The target is a HicB-like antitoxin of toxin-antitoxin system domain-containing protein from the Terrabacteria group, possibly a single domain of it.

Target sequence: MSEKDIEYYLALPYKVVLHPAQEGGYVAEIPDLPGCLTQGETIEEAINMIQDAKVCWLRSALEDGVEIPEPGQTLDEYSGGSTFVGSQK

Starting nanobody, numbered sequentially along the chain: QVKLEESGGGLVQAGGSLRLSCAASERSVSYYNMAWFRQAPGAEREFVAVISALGSFTYYADSVKGRFTISRDNAKVTVYLQMNNLKREDTAVYFCAVLRDYRIETDPDDVDYWGQGTQVTVSS

Predicted complex (target, then binder):
Amino acid sequence: MSEKDIEYYLALPYKVVLHPAQEGGYVAEIPDLPGCLTQGETIEEAINMIQDAKVCWLRSALEDGVEIPEPGQTLDEYSGGSTFVGSQK
Amino acid sequence: QVKLEESGGGLVQAGGSLRLSCAASERSVSYYNMAWFRQAPGAEREFVAVISALGSFTYYADSVKGRFTISRDNAKVTVYLQMNNLKREDTAVYFCAVLRDYRIETDPDDVDYWGQGTQVTVSS
Repeated sequence: MSEKDIEYYLALPYKVVLHPAQEGGYVAEIPDLPGCLTQGETIEEAINMIQDAKVCWLRSALEDGVEIPEPGQTLDEYSGGSTFVGSQK
Repeated sequence: QVKLEESGGGLVQAGGSLRLSCAASERSVSYYNMAWFRQAPGAEREFVAVISALGSFTYYADSVKGRFTISRDNAKVTVYLQMNNLKREDTAVYFCAVLRDYRIETDPDDVDYWGQGTQVTVSS
């Protein structure tokens, strides 16, 4: 594609991180997309809801002309000779 | 640019059922959270139900919980409201709405686009 549209970003391998919440349930977030987070009572629910939030976050960012961070470029930079300090993030 | 066309309204007896449909003119609407609002004569528009873009989350006003079900079919770019066990207080114009924010907000000020509305009248 000559331009990056929402389908381009939806195909990228963004990480999802789950955190148990103190009151029960889970908070899910996508660290590469600032502010993209949600809650669910089960892990399955939180994962489904964060995928939903990702779609809307990306759509909103594209509408506003905000630059969208990509996960694959960061990994390529580390593979290209940089010290890889994080193992799971 | 986005046009929302509601259908399925009408006159129904109390205790009856109706199914509202909202068809969108643009495929991009499938990436938005969608909602139904309603407005009775002399009242402000009030939230009824919301569904997330992929349909993983729904939320309902207390007055309709257990009676109304929101759903969507993104292949048809259409949102539905199944209304069961209708009551006289459900009489209103029902509006389909596209929500701008990626977070699920239920305030009418968060609506990006409104439909023209469809009348639902519940008789005793």

All structures and binding effects here are model predictions, and experiments could show something different.

## Round 1: Ser56Asn and Tyr102Arg

In terms of predicted binding, the nanobody replacements Ser56Asn and Tyr102Arg are a step backward from the starting design, which remains the baseline. In CDR2, Ser56 lies against target Asn48 and hydrogen bonds to target Asp52, while Tyr102 in CDR3 rests on target Cys56 and Trp57. The variant cannot be placed reliably, perhaps because a charged arginine suits that nonpolar patch poorly.

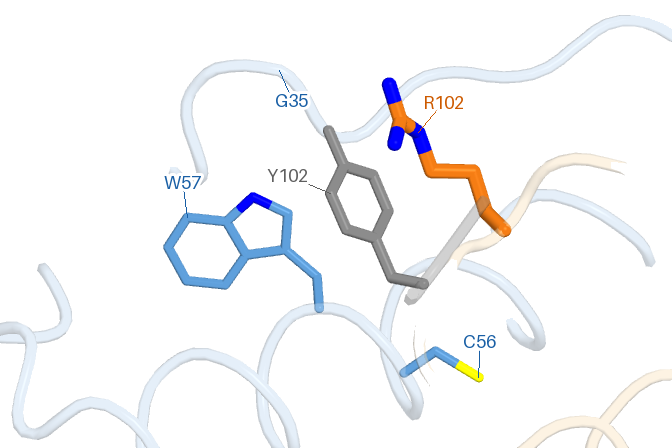
Tyr102Arg overlaid on the baseline pose near target Cys56 and Trp57, with the old side chain gray, the new one orange and target residues blue. In every panel, a dashed line is a polar contact in that particular model; only those that persist from model to model count as bonds in the text.

## Round 2: Tyr32Arg and Ser56Arg

The binder bearing Tyr32Arg and Ser56Arg is predicted to stick to the target worse than the baseline. Tyr32 in CDR1 leans on target Arg59 and hydrogen bonds to target Glu63. An arginine there could pair with the glutamate but might be repelled by Arg59. Ser56's bond to target Asp52 is also at stake, and no dependable pose emerges.

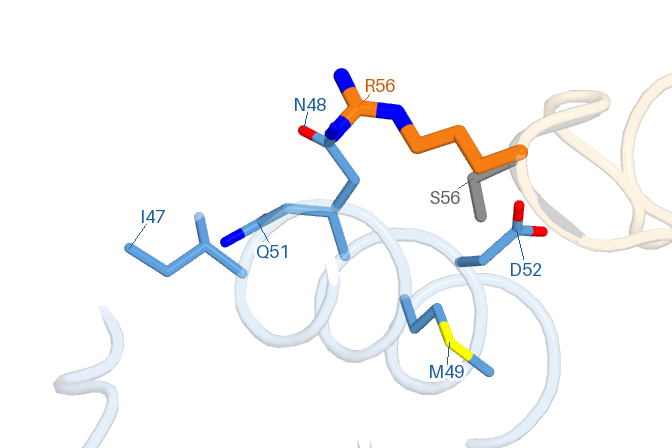
Ser56Arg overlaid on the baseline pose near target Asn48 and Asp52.

## Round 3: Tyr31Asp and Tyr32His

Tyr31Asp with Tyr32His is likely detrimental to binding, according to the prediction. In the baseline, Tyr31 covers target Ile6, Val55 and Arg59, hydrogen bonds to target Glu7, and bonds to Arg59 through its backbone. The variant's placement is uncertain. Aspartate plausibly cannot replace that hydrophobic cover, and histidine may fall short of target Glu63.

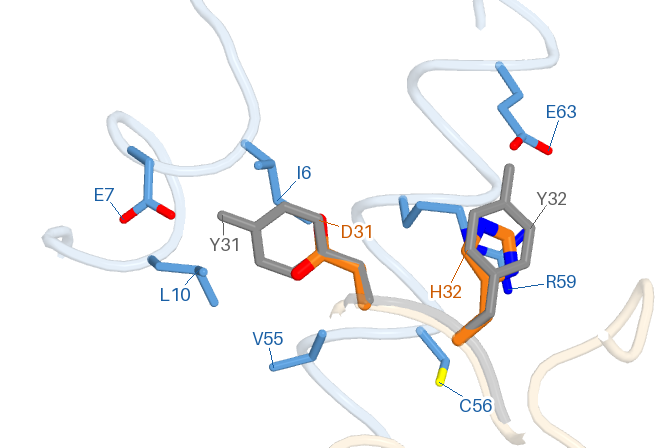
Tyr31Asp and Tyr32His overlaid on the baseline pose near target Ile6, Glu7, Val55, Arg59 and Glu63.

## Round 4: Ala53Leu and Ser56Leu

For computed binding, Ala53Leu with Ser56Leu is a setback from the baseline. Both original CDR2 residues bond to target Asp52 through their backbones, and Ser56 adds its hydroxyl. Leucine has no side-chain donor and may crowd the loop around this carboxylate, which could explain why the variant finds no convincing fit.

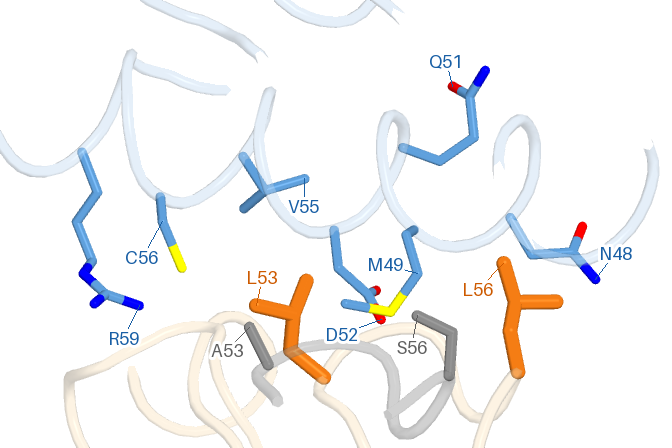
Ala53Leu and Ser56Leu near target Asn48, Asp52 and Val55.

## Round 5: Arg100Met and Tyr102Arg

With Arg100Met and Tyr102Arg, the binder is expected to hold the target less well than the baseline. Arg100 bonds to target Arg59 through its backbone, which methionine could also do. Position 102 again loses the ring that meets target Cys56 and Trp57, but without a trustworthy pose neither replacement can be singled out.

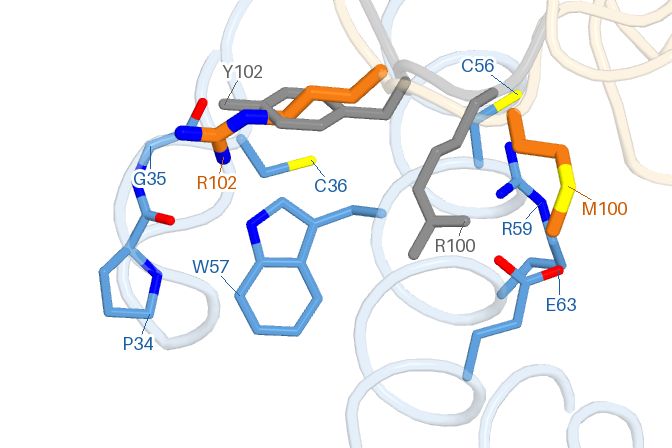
Arg100Met and Tyr102Arg overlaid on the baseline pose near target Cys56, Trp57 and Arg59.

## Round 6: Tyr31Ser and Tyr102Trp

Tyr31Ser with Tyr102Trp is predicted to harm binding relative to the baseline. Serine is probably too small to cover target Ile6 and Val55 as Tyr31 does. Tryptophan keeps an aromatic ring for target Cys56 and Trp57, but its own effect is unclear, since the pair leaves the binding mode unresolved.

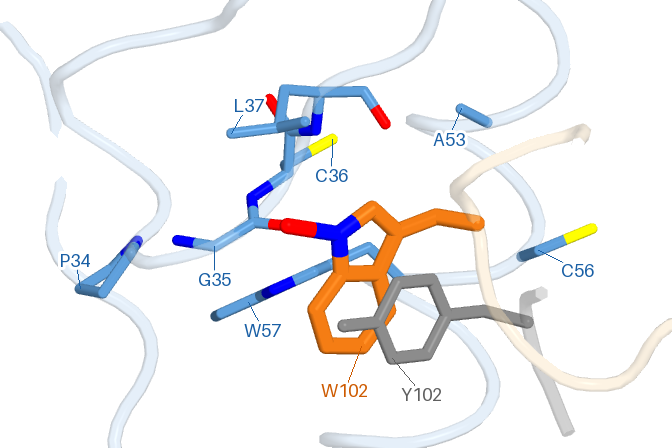
Tyr102Trp near target Cys56 and Trp57.

## Round 7: Arg100Lys and Asp101Ile

In predicted binding, Arg100Lys with Asp101Ile falls behind the baseline. Lysine preserves the charge at position 100, while isoleucine removes an acid that grazes target Arg59. Losing that charge complementarity may matter, though the original contact is faint and the variant gives no reliable structure to check.

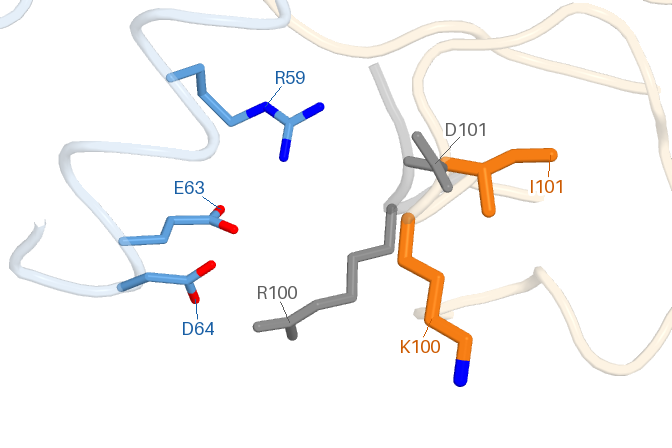
Arg100Lys and Asp101Ile overlaid on the baseline pose near target Arg59, Glu63 and Asp64.

## Round 8: Asn33Arg and Leu54Lys

The binder carrying Asn33Arg and Leu54Lys is modelled to bind more weakly than the baseline. Asn33 in CDR1 only brushes target Asp52 and Cys56, whereas Leu54 in CDR2 nestles against target Gln51, Asp52 and Val55. Positive charges might seem suited to Asp52, yet no clear pose forms, possibly because leucine's nonpolar fit matters more.

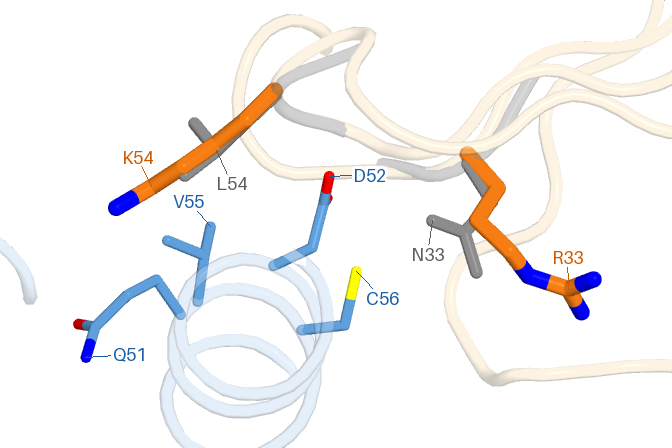
Asn33Arg and Leu54Lys overlaid on the baseline pose near target Gln51, Asp52, Val55 and Cys56.

## Round 9: Ser30Ile and Phe57Tyr

Ser30Ile with Phe57Tyr is likely beneficial for binding, as modelled, and the pair enters the baseline. Position 30 in CDR1 has no lasting target contact either way. In CDR2, Tyr57 rests on target Met49 as phenylalanine did, keeping a favorable pairing of ring and methionine. These unchanged contacts do not explain the gain.

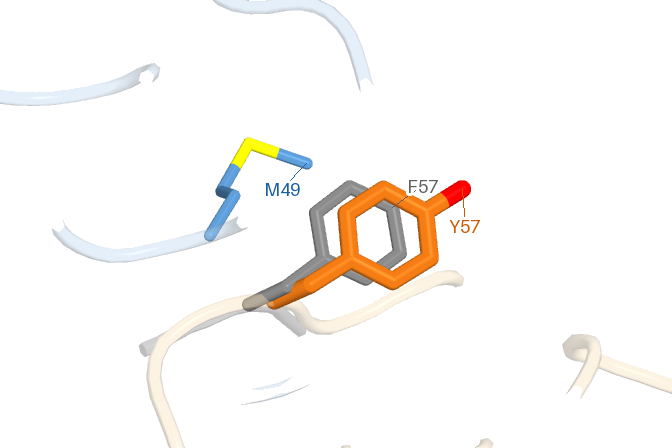
Phe57Tyr beside target Met49.

## Round 10: Ser56His and Ile104Gly

In terms of predicted binding, Ser56His with Ile104Gly improves on the baseline, and both are kept. Like serine, His56 lies against target Asn48 and bonds to target Asp52 through backbone and side chain. It also adds a hydrogen bond to the backbone of Asn48, so its ring seems well shaped to bridge the two. Position 104 in CDR3 makes no consistent contact before or after, though an indirect contribution is possible.

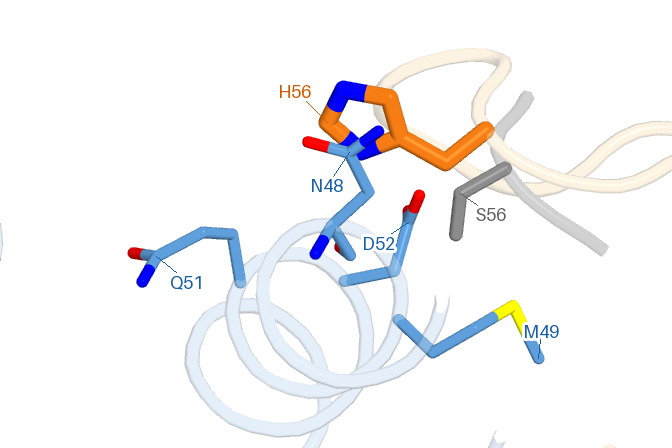
Ser56His beside target Asn48 and Asp52.

## Round 11: Tyr31Asn and Asp101Glu

The binder bearing Tyr31Asn and Asp101Glu is predicted to stick far worse than the baseline. Asp101 has no regular partner at this stage, whereas Tyr31 spans target Ile6, Glu7, Val55 and Arg59. As with aspartate and serine at position 31, the variant has no settled pose, suggesting that a small polar residue cannot stand in for the ring.

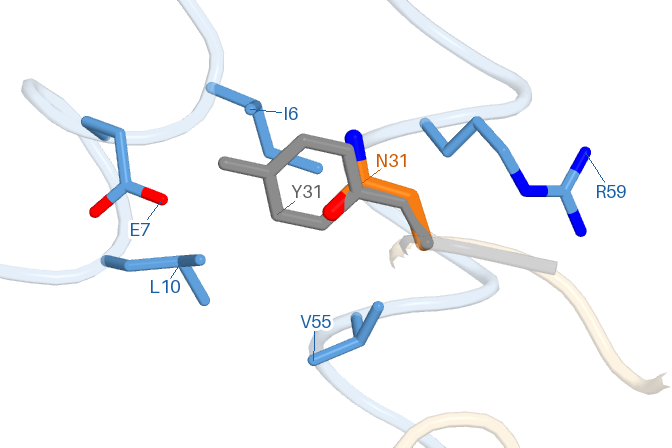
Tyr31Asn overlaid on the baseline pose near target Ile6, Glu7, Val55 and Arg59.

## Round 12: Arg103Glu and Thr106Ile

Arg103Glu with Thr106Ile is expected to benefit binding, and this variant becomes the baseline. Neither CDR3 position engages the target steadily before or after, but nearby Asp101 gains a salt bridge with target Arg59. The replacements may reshape the loop, or removing Arg103 may free Asp101 to pair with the target.

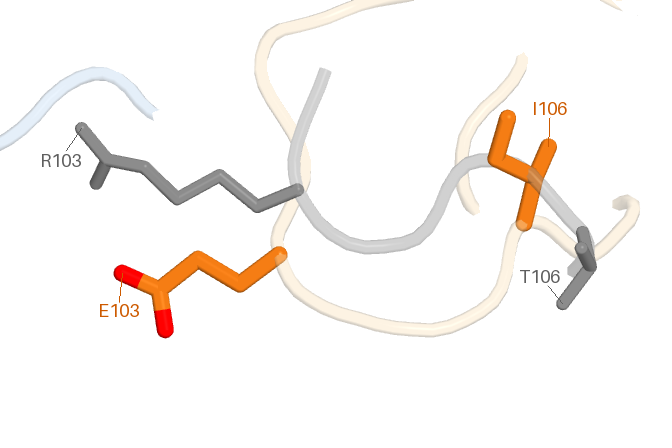
Arg103Glu and Thr106Ile, with the old binder overlaid on the new pose and no target residue close enough to draw.

## Round 13: Gly55Ser and Tyr57Leu

For computed binding, Gly55Ser with Tyr57Leu is a large step backward from the baseline. Gly55 skims target Asp52 from within CDR2, and Tyr57 covers target Met49. The variant cannot be positioned with confidence. Serine may strain a turn that suits glycine, and leucine lacks the flat face offered to the methionine.

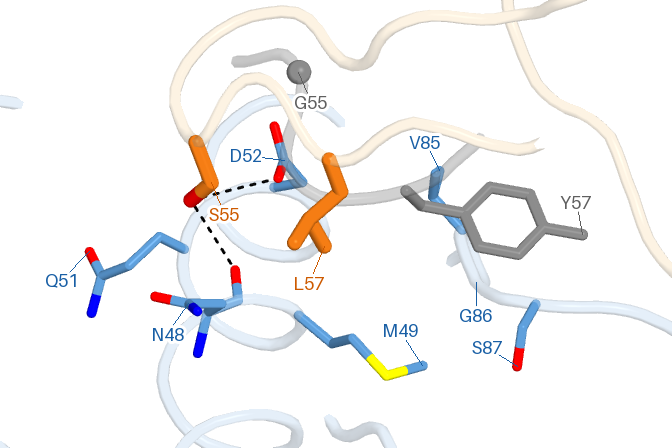
Gly55Ser and Tyr57Leu near target Met49 and Asp52.

## Round 14: Gly55Glu and Tyr59Phe

With Gly55Glu and Tyr59Phe, the binder is predicted to attach less well than the baseline. Position 55 still only skims target Asp52, and binder position 59 in CDR2 remains without a steady contact. Arg100 gains a backbone bond to target Arg59 and salt bridges to target Glu63 and Asp64, so the contacts do not account for the loss. Giving up glycine's backbone freedom is a possible cause.

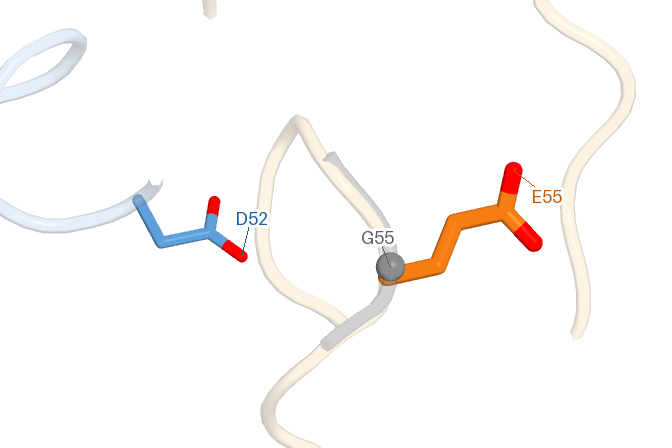
Gly55Glu beside target Asp52.

## Round 15: Gly55Ala and Gly104Glu

Relative to the baseline, Gly55Ala with Gly104Glu is predicted to be strongly detrimental to binding. Ala55 keeps the faint contact with target Asp52 and Glu104 finds no lasting partner, but Asp101 loses its salt bridge to target Arg59. Either glycine may permit a loop shape that the interface needs.

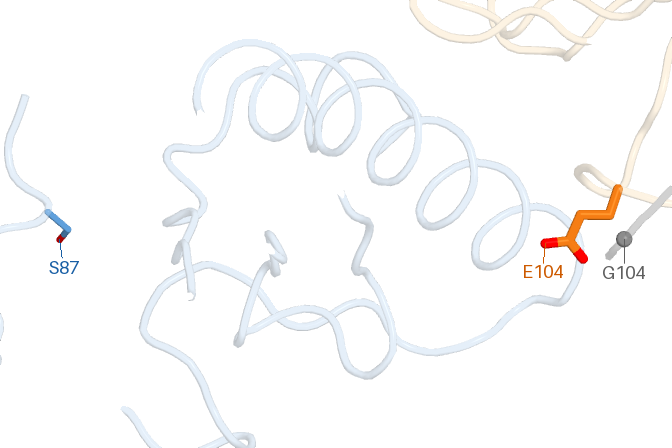
Gly104Glu near target Ser87.

## Round 16: Leu54Lys and Tyr57Ala

In modelled binding, Leu54Lys with Tyr57Ala falls far below the baseline. The pair removes leucine from target Gln51, Asp52 and Val55 and takes the ring off target Met49. No credible pose remains, probably because CDR2 gives up much of its nonpolar contact.

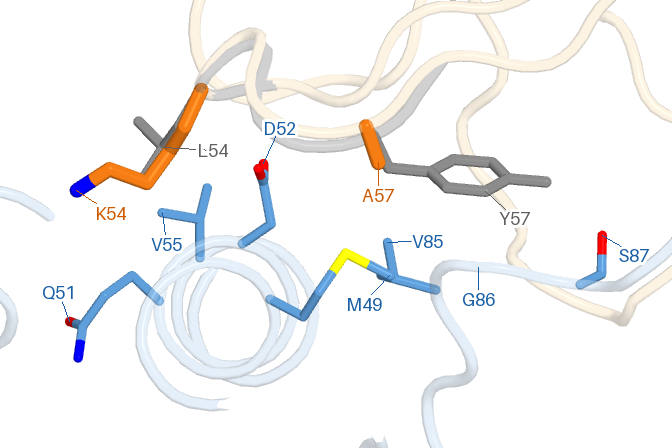
Leu54Lys and Tyr57Ala overlaid on the baseline pose near target Met49, Gln51, Asp52 and Val55.

## Round 17: Tyr59Ile and Asp101Glu

The binder bearing Tyr59Ile and Asp101Glu is expected to stick worse than the baseline. Binder position 59 again has no stable contact. Asp101 forms a salt bridge with target Arg59 and a hydrogen bond with target Ser60, whereas Glu101 merely brushes Ser60. The charge is unchanged, so the longer side chain may misplace the carboxylate.

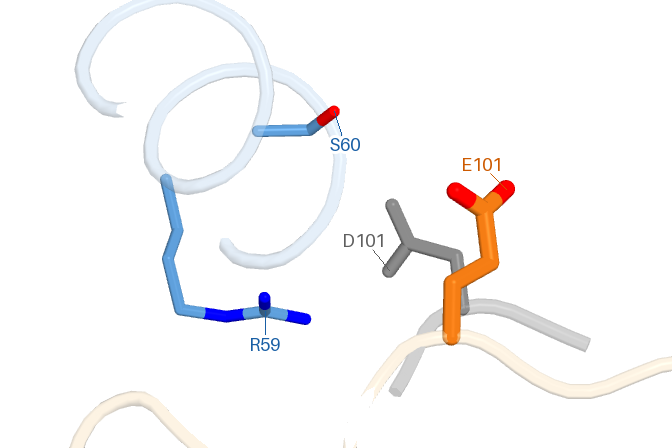
Asp101Glu beside target Arg59 and Ser60.

## Round 18: Asn33Asp and Ala53Ile

Asn33Asp with Ala53Ile is likely unfavorable for binding, as computed, and the baseline stands. Ile53 keeps the backbone bond to target Asp52 and adds contact with target Val55 and Cys56, while Tyr31 gains packing against target Arg59. Asp33 loses asparagine's light touch on Cys56. The added contacts leave the decline unexplained, though a new acid near Asp52 or crowding at position 53 could contribute.

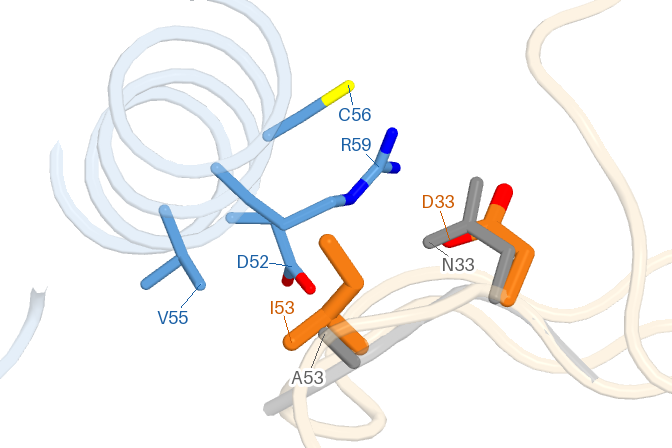
Asn33Asp and Ala53Ile near target Asp52, Val55, Cys56 and Arg59.

## What the predictions favor

The best design is the round 12 variant, carrying Ser30Ile, Ser56His, Phe57Tyr, Arg103Glu, Ile104Gly and Thr106Ile. It is predicted to bind far better than the start, with moderate confidence in its interface.

Final sequence: QVKLEESGGGLVQAGGSLRLSCAASERSVIYYNMAWFRQAPGAEREFVAVISALGHYTYYADSVKGRFTISRDNAKVTVYLQMNNLKREDTAVYFCAVLRDYEGEIDPDDVDYWGQGTQVTVSS

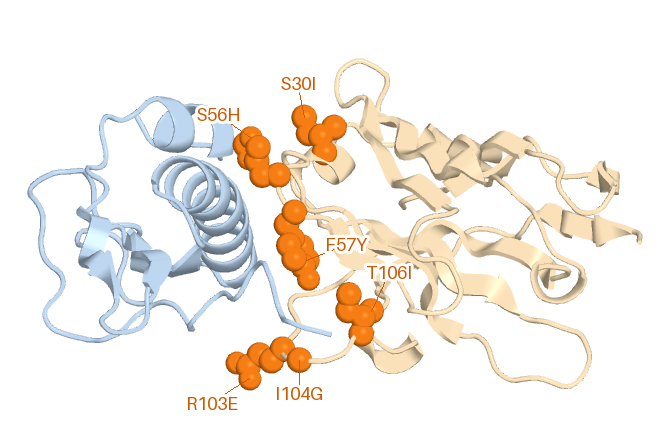
The final complex, with the target pale blue, the binder pale orange and side chains that differ from the start as orange spheres.

Because every round pairs two replacements, preferences at single positions are inferences. The predictions favor a CDR2 that surrounds the target's helical Asp52 with hydrogen bonds, from the side chains of Ser52 and His56 and the backbones of Ala53, Leu54 and His56. They also favor a small residue at 53, nonpolar leucine at 54 against target Val55, glycine at 55, histidine at 56 reaching target Asn48, and an aromatic ring at 57 over target Met49.

In CDR1, the preference is for tyrosines, which both pack and hydrogen bond. Tyr31 covers target Ile6, Leu10 and Val55 and bonds to target Glu7, while Tyr32 meets target Arg59 and Glu63. In CDR3, the short acid Asp101 is favored for target Arg59 and Ser60, possibly helped by neighbors that make no steady contact themselves. Tyr102 is absent from the final contacts, although every variant replacing it fares worse.

The predictions argue against small polar residues at binder position 31, charged ones at 33, lysine at 54, any side chain at 55, losing the ring at 57 and lengthening the acid at 101. Extra contacts or an apparently complementary charge do not by themselves improve predicted binding.